# Designing a minibinder against a polymerase/histidinol phosphatase N-terminal domain-containing protein

Target sequence: MKILNTEQEDYHVHSLNFSDGFATVDEIVVFAGKLGMKKIVITDHSQVAVDARFIARNTPREILLRWKNVHNNVEVAFGIEGDLLNEKGDICDELHGMKSDFLILSYHPITYKGDKNKVTEGFINAIKRHHKIIKFIGHIYAYSEGIDVEKVVEVGNQYKLAFELNGAYLMPFKSHQADMNALKIMLSKADQIYVNSDAHTLSGLKDLRKKGFDLLKENGFFE

Starting binder sequence: MLTPDEQRLQRLAVNRIITTLGYVGKEYADVDVDLLTDDDLEWAKTEEGRLKVEEFIENHMKI

Predicted complex (target, then binder):
Amino acid sequence: MKILNTEQEDYHVHSLNFSDGFATVDEIVVFAGKLGMKKIVITDHSQVAVDARFIARNTPREILLRWKNVHNNVEVAFGIEGDLLNEKGDICDELHGMKSDFLILSYHPITYKGDKNKVTEGFINAIKRHHKIIKFIGHIYAYSEGIDVEKVVEVGNQYKLAFELNGAYLMPFKSHQADMNALKIMLSKADQIYVNSDAHTLSGLKDLRKKGFDLLKENGFFE
Amino acid sequence: MLTPDEQRLQRLAVNRIITTLGYVGKEYADVDVDLLTDDDLEWAKTEEGRLKVEEFIENHMKI
Repeated sequence: MKILNTEQEDYHVHSLNFSDGFATVDEIVVFAGKLGMKKIVITDHSQVAVDARFIARNTPREILLRWKNVHNNVEVAFGIEGDLLNEKGDICDELHGMKSDFLILSYHPITYKGDKNKVTEGFINAIKRHHKIIKFIGHIYAYSEGIDVEKVVEVGNQYKLAFELNGAYLMPFKSHQADMNALKIMLSKADQIYVNSDAHTLSGLKDLRKKGFDLLKENGFFE
Repeated sequence: MLTPDEQRLQRLAVNRIITTLGYVGKEYADVDVDLLTDDDLEWAKTEEGRLKVEEFIENHMKI
């Protein structure tokens, strides 16, 4: 297993401007500098996820073409947390009419329109159809009931995809906690891992990524 | 069962969610934000207060 990022890099962060984060892009970037981070990718929810969460803000994403980091030296990029839509492997990979070069593919029950008993097939078909644009599969061990996680990981590996160790879903008392068996399968079988926060707050950006790195250290995955 | 300090954080968290997103989940409908004092609100504006409220949101709430 190869870990693709350090504790100073985060590829899963949500903003107030574009989805359900509690901090603006500029606030996130300033705070990332205070944390000593080297790189962040702000990956707000896709259009179907924003709609399903009743987020009425309609900030034009074209503004990102002009955005510059005037605050510090943190490398900043913008992506989308895309959503698996059905068992045929349709995905939502856009927000406010724009696609991104950085795409997470996640399963969220609230945005999935297909057969809930065929989410495994949905992931497999989406990987086969869209692997060239997907950077990693998000939090496969959350919402994993009825999903053959080992098979999804095997197919993802075949297409050179990474899997996410997501710190937010490791927290106790979260409304949807990690399936620890699915997590163990992912960590034992995935060729490549990103370790991210899934932060919706500045506090999350500070603390949640560390949860994933600590889990890896405690379970000897650096050995 | 929430401690008095956790109840205060929950009120601040609900207030922050309403002011940020425009609504809060029905499971929090009984949280009375009118019990917040001026001192509570001023503390929540500090970096320390903001981070503590956000920690509560991230760790203990559905959003």

All structures and binding effects here, however plausible, are computed predictions rather than measurements.

## Helices 1 and 3 around target Phe22

The first candidate mutates binder Arg16 to Asn and Arg50 to Tyr, and is predicted to bind far worse than the starting design. Both arginines originally hydrogen-bond to the backbone of target Phe22, and Arg50 forms a salt bridge with target Glu27. The candidate cannot be placed reliably on the target, possibly because those links are disrupted.

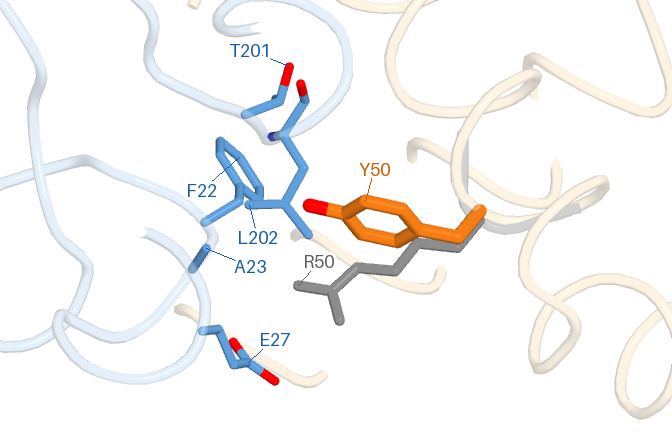
Arg50 to Tyr, overlaid on the earlier pose near target Phe22 and Glu27, with the old side chain gray, the new one orange and target residues blue. The close-ups each come from a single predicted structure, whose polar contacts are dashed; the text follows the consensus of the predictions, so the two can differ.

Changing binder Arg16 to Lys and Glu47 to Gln is predicted to weaken binding greatly. Lysine keeps the charge beside target Phe22 but alters the hydrogen-bonding geometry, while glutamine lacks the charge that pairs with target Lys34. With no dependable model of the complex, the cause remains open.

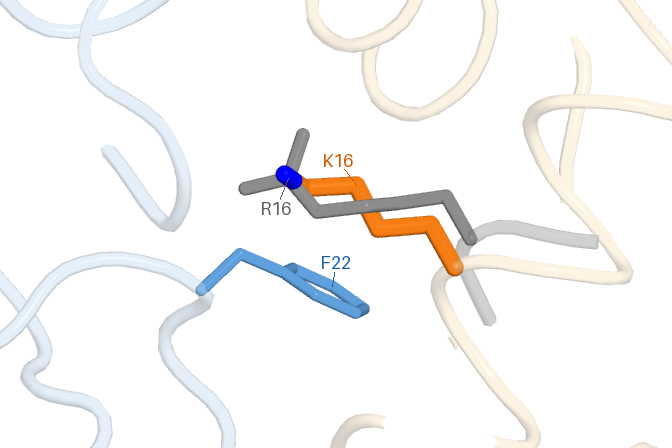
Arg16 to Lys beside target Phe22.

With binder Arg16 to Met and Asn59 to Glu, the modelled interface improves, and this candidate becomes the running best. Met16 gives up the hydrogen bond but still lies against target Phe22, whose ring plausibly suits a flexible, nonpolar neighbor. Glu59 keeps the contact with target Met171. Elsewhere, binder Glu54 gains packing against target Leu202, while binder Glu58 loses its packing against target Thr201. Neither mutation can be credited alone.

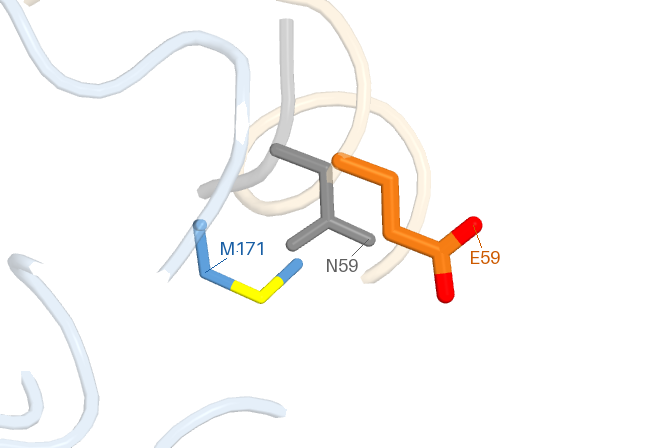
Asn59 to Glu beside target Met171.

Binder Glu47 to Phe with Glu54 to Tyr gives a much poorer predicted binder, with no clear placement on the target. In the running best, Glu47 pairs with target Lys34, and Glu54 hydrogen-bonds to the backbone of target Leu202 and Ser203. A bulky tyrosine probably cannot reproduce that arrangement.

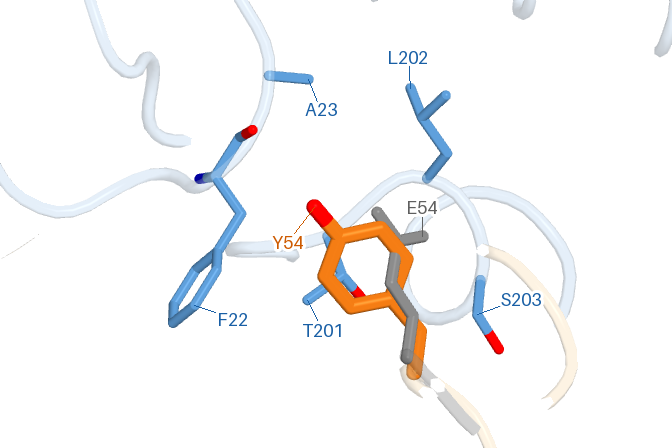
Glu54 to Tyr, overlaid on the earlier pose near target Thr201, Leu202 and Ser203.

## Helix 1 and the following loop

The next candidate combines binder Gln10 to Tyr, Tyr23 to Ile, Glu27 to Leu and Ala29 to Asp, and is predicted to bind far worse. Tyr23 only grazes target Arg53 beforehand, and none of the new side chains touches the target steadily. Some packing is even gained elsewhere, so the contacts do not explain the decline.

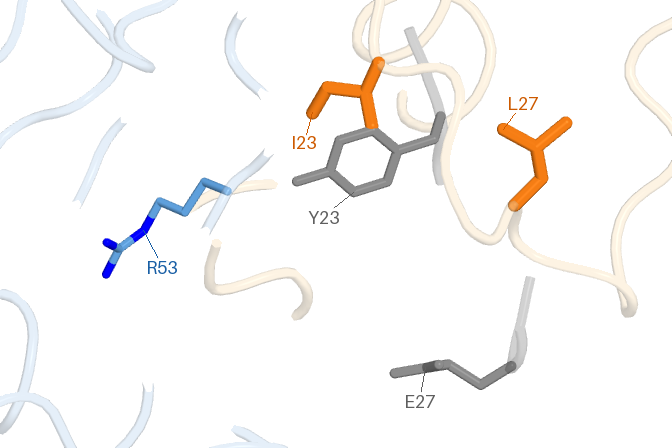
Binder Tyr23 to Ile and Glu27 to Leu, with target Arg53.

## Helix 3 and its surroundings

Together, binder Leu21 to His, Glu47 to Leu, Glu55 to Asp and Glu58 to Leu are predicted to strengthen binding, and all are carried forward. His21 stays against target Asp20 and Phe22 and adds a hydrogen bond to the Asp20 backbone. Leu47 exchanges the salt bridge to target Lys34 for nonpolar contact with target Phe31.

Binder Asp55 gains a hydrogen bond to target Ser203, though it remains near the like charge of target Asp207. Leu58 trades a hydrogen bond to target Thr201 for packing against Ser203. The added packing and new hydrogen bonds may both help, but their shares cannot be separated.

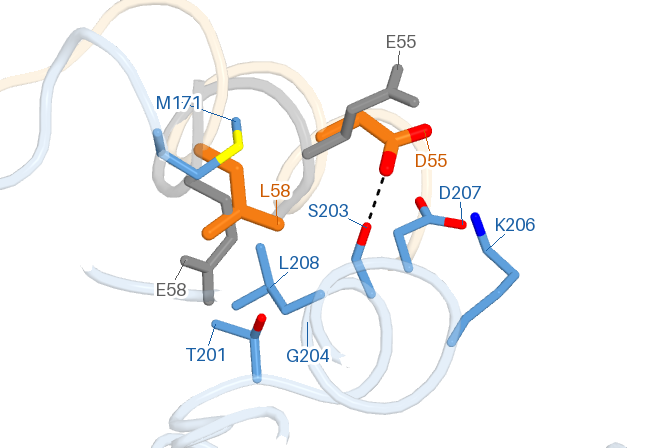
Glu58 to Leu and Glu55 to Asp near target Thr201, Ser203 and Asp207.

Mutating binder Arg50 to Ala and Glu54 to Arg is predicted to be severely damaging. Alanine is too short to bridge target Phe22 and Glu27, and arginine puts hydrogen-bond donors where the backbone of target Leu202 and Ser203 likely needs an acceptor. No trustworthy bound arrangement emerges.

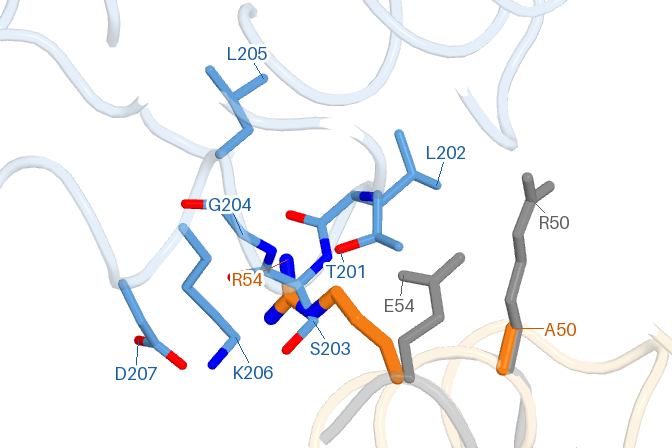
Glu54 to Arg and Arg50 to Ala, overlaid on the earlier pose near target Thr201 through Asp207.

With binder Arg50 to His, Leu51 to Tyr, Glu54 to Ser and Asp55 to Glu, the modelled interface deteriorates sharply. The new contacts are uncertain. Shorter side chains at 50 and 54 may miss their backbone partners, and tyrosine may crowd the space Leu51 fills among target Phe31, Leu202 and Ser203.

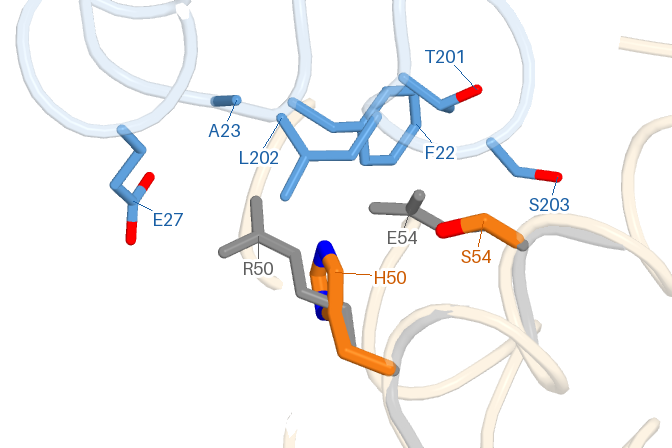
Arg50 to His and Glu54 to Ser, overlaid on the earlier pose near target Phe22, Glu27 and Ser203.

A candidate carrying binder Glu54 to Ile, Leu58 to Thr, Glu59 to Leu and Met61 to Trp is a far poorer predicted binder and cannot be positioned with confidence. Beforehand, Leu58 rests against target Ser203, while Glu59 and Met61 only brush target Phe173. Losing the Glu54 hydrogen bonds is a plausible cause, though it is not isolated.

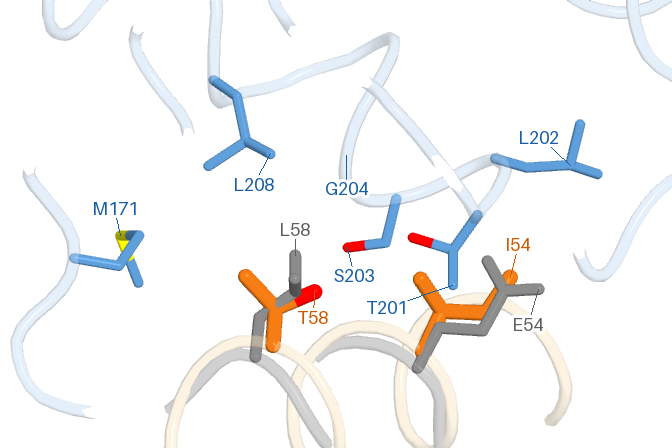
Glu54 to Ile and Leu58 to Thr, overlaid on the earlier pose near target Thr201, Leu202 and Ser203.

Pairing binder Lys26 to Glu with Ile57 to Met is predicted to be advantageous, and both join the running best. Met57 reaches target Phe22, whereas Ile57 has no steady contact in the preceding design. Fuller packing around the ring may explain the gain, although position 26, which has no lasting target contact in either form, could contribute indirectly.

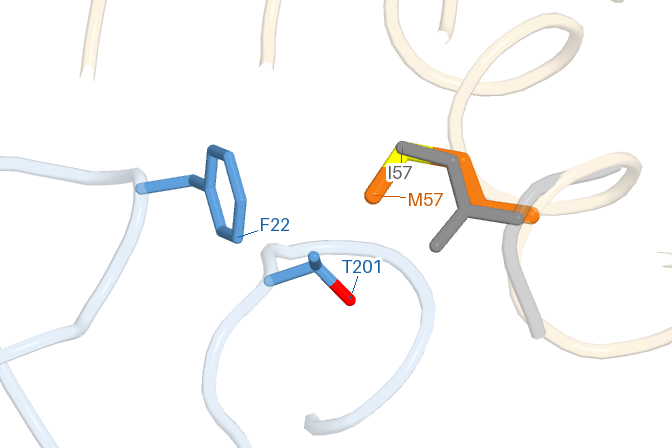
Ile57 to Met near target Phe22 and Thr201.

Binder Arg50 to Gln and Glu54 to Met are predicted to weaken binding drastically, leaving the complex poorly defined. Both replacements are fairly long, but glutamine cannot form the salt bridge to target Glu27, and methionine offers no carboxylate to the backbone of target Leu202 and Ser203. Length alone seems insufficient.

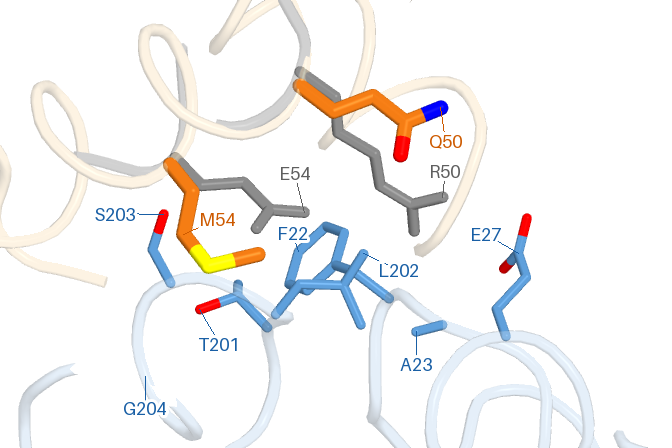
Arg50 to Gln and Glu54 to Met, overlaid on the earlier pose near target Phe22, Glu27 and Leu202.

## The binder's C-terminal end

Changing binder Glu42 to Ala and Ile63 to Met leaves predicted binding about the same, and neither is kept. Position 42 makes no steady target contact. Ile63 lightly touches target Phe173 and Ser175, while Met63 hydrogen-bonds to Ser175 through its own backbone, with no evident benefit.

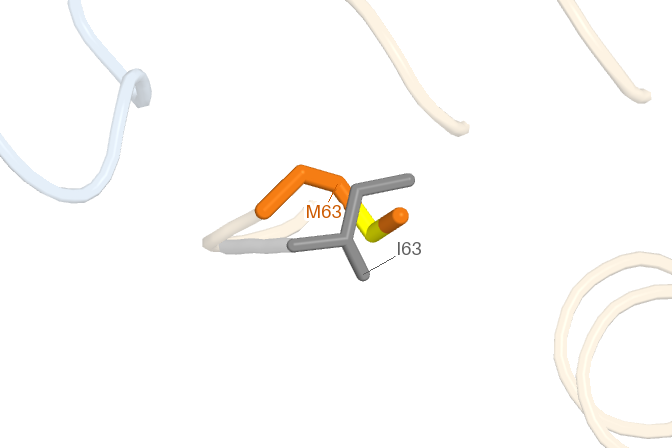
Ile63 to Met, with no target residue close enough to be drawn.

Binder Ala29 to Gln with Glu59 to Asn is predicted to be tolerated without gain, so the running best stands. Position 29 does not engage the target, and Asn59 skims target Met171 and Phe173, much as Glu59 skims Phe173. Binder Ile63 gains a backbone hydrogen bond to target Ser175, while binder Asp55 loses a salt bridge that the running best makes with target Lys206. These shifts may offset each other.

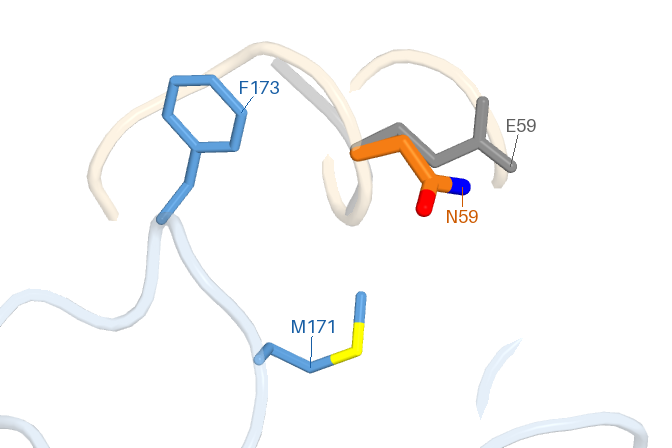
Glu59 to Asn near target Met171 and Phe173.

## Around target Phe31 and Asp20

With binder Leu47 to Gly and Glu59 to Gln, the design is predicted to bind worse. Gly47 loses the contact with target Phe31 and may also loosen helix 3. Gln59 makes the same faint contacts as the tolerated Asn59, which suggests glycine is the likelier cause.

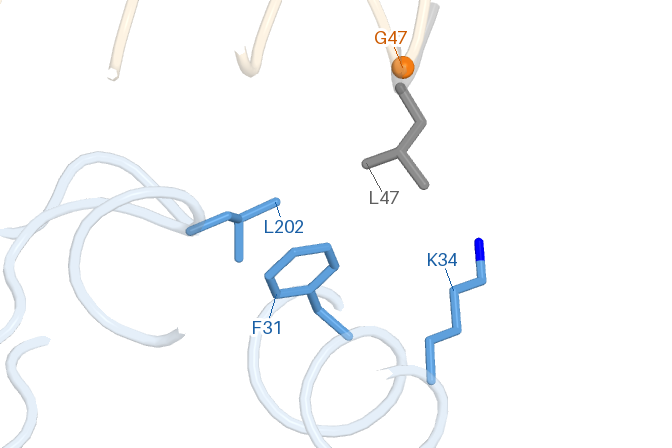
Leu47 to Gly near target Phe31, Lys34 and Leu202.

Combining binder Leu47 to Phe and Glu54 to Gln is predicted to be highly damaging, and yields no reliable placement. Phenylalanine may be too bulky against target Phe31. Glutamine keeps glutamate's shape but lacks its charge, which may weaken the hydrogen bonds to target Leu202 and Ser203. Either mutation could be responsible.

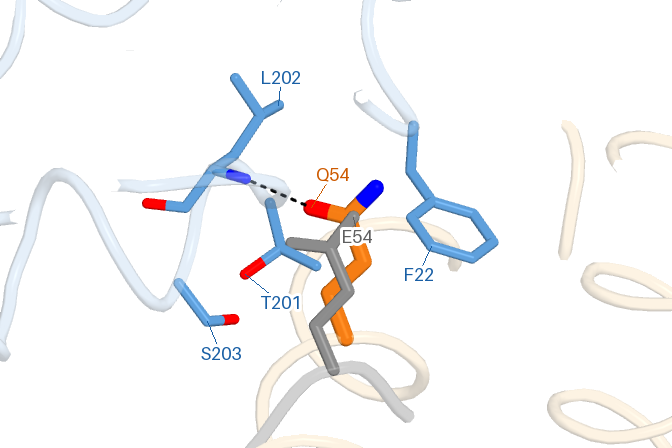
Glu54 to Gln near target Thr201, Leu202 and Ser203.

Binder His21 to Met and Lys62 to Asn make little difference to predicted binding and are not adopted. Met21 retains packing against target Asp20 and Phe22 but loses hydrogen bonds to target Asp20 and Arg57, suggesting those bonds are dispensable. Position 62 stays in marginal contact around target Phe173, and binder Leu58 gains a possibly compensating contact with target Leu208.

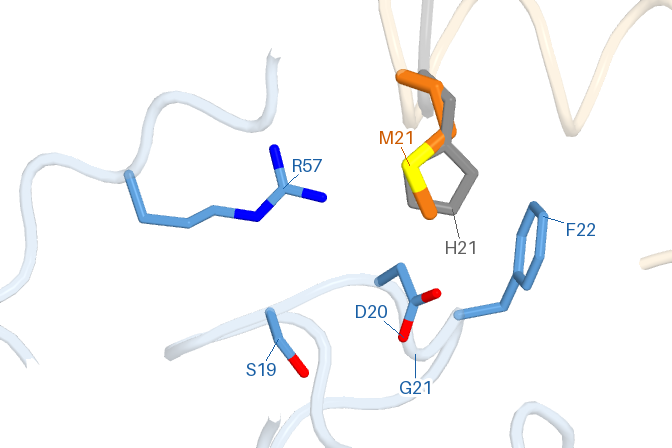
His21 to Met near target Asp20, Phe22 and Arg57.

## The whole interface

The best design overall carries Arg16 to Met, Leu21 to His, Lys26 to Glu, Glu47 to Leu, Glu55 to Asp, Ile57 to Met, Glu58 to Leu and Asn59 to Glu. It is predicted to bind far better than the start, with a confidently modelled interface.

Final binder sequence: MLTPDEQRLQRLAVNMIITTHGYVGEEYADVDVDLLTDDDLEWAKTLEGRLKVEDFMLEHMKI

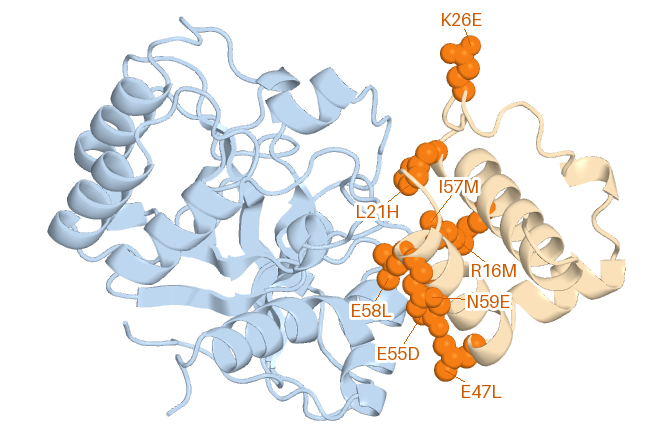
The final complex, with the target pale blue, the binder pale orange and side chains that differ from the start as orange spheres.

The predictions favor a binder that surrounds target Phe22 with largely nonpolar packing, here from Met16, Ile17, Thr20, His21 and Met57. They also favor leucines at binder positions 47 and 51 against target Phe31, with binder Asp55 and Leu58 meeting target Ser203.

The apparent polar anchors are binder Arg50, a long cation linking target Glu27 and the Phe22 backbone, and binder Glu54, a carboxylate facing the backbone of target Leu202 and Ser203. Every candidate replacing either is predicted to bind far worse, although each also carries other mutations. The predictions therefore favor keeping both, avoiding glycine at binder position 47, and treating changes in and around the loop after helix 1 cautiously. Extra hydrogen bonds at the binder's C-terminus show no predicted benefit.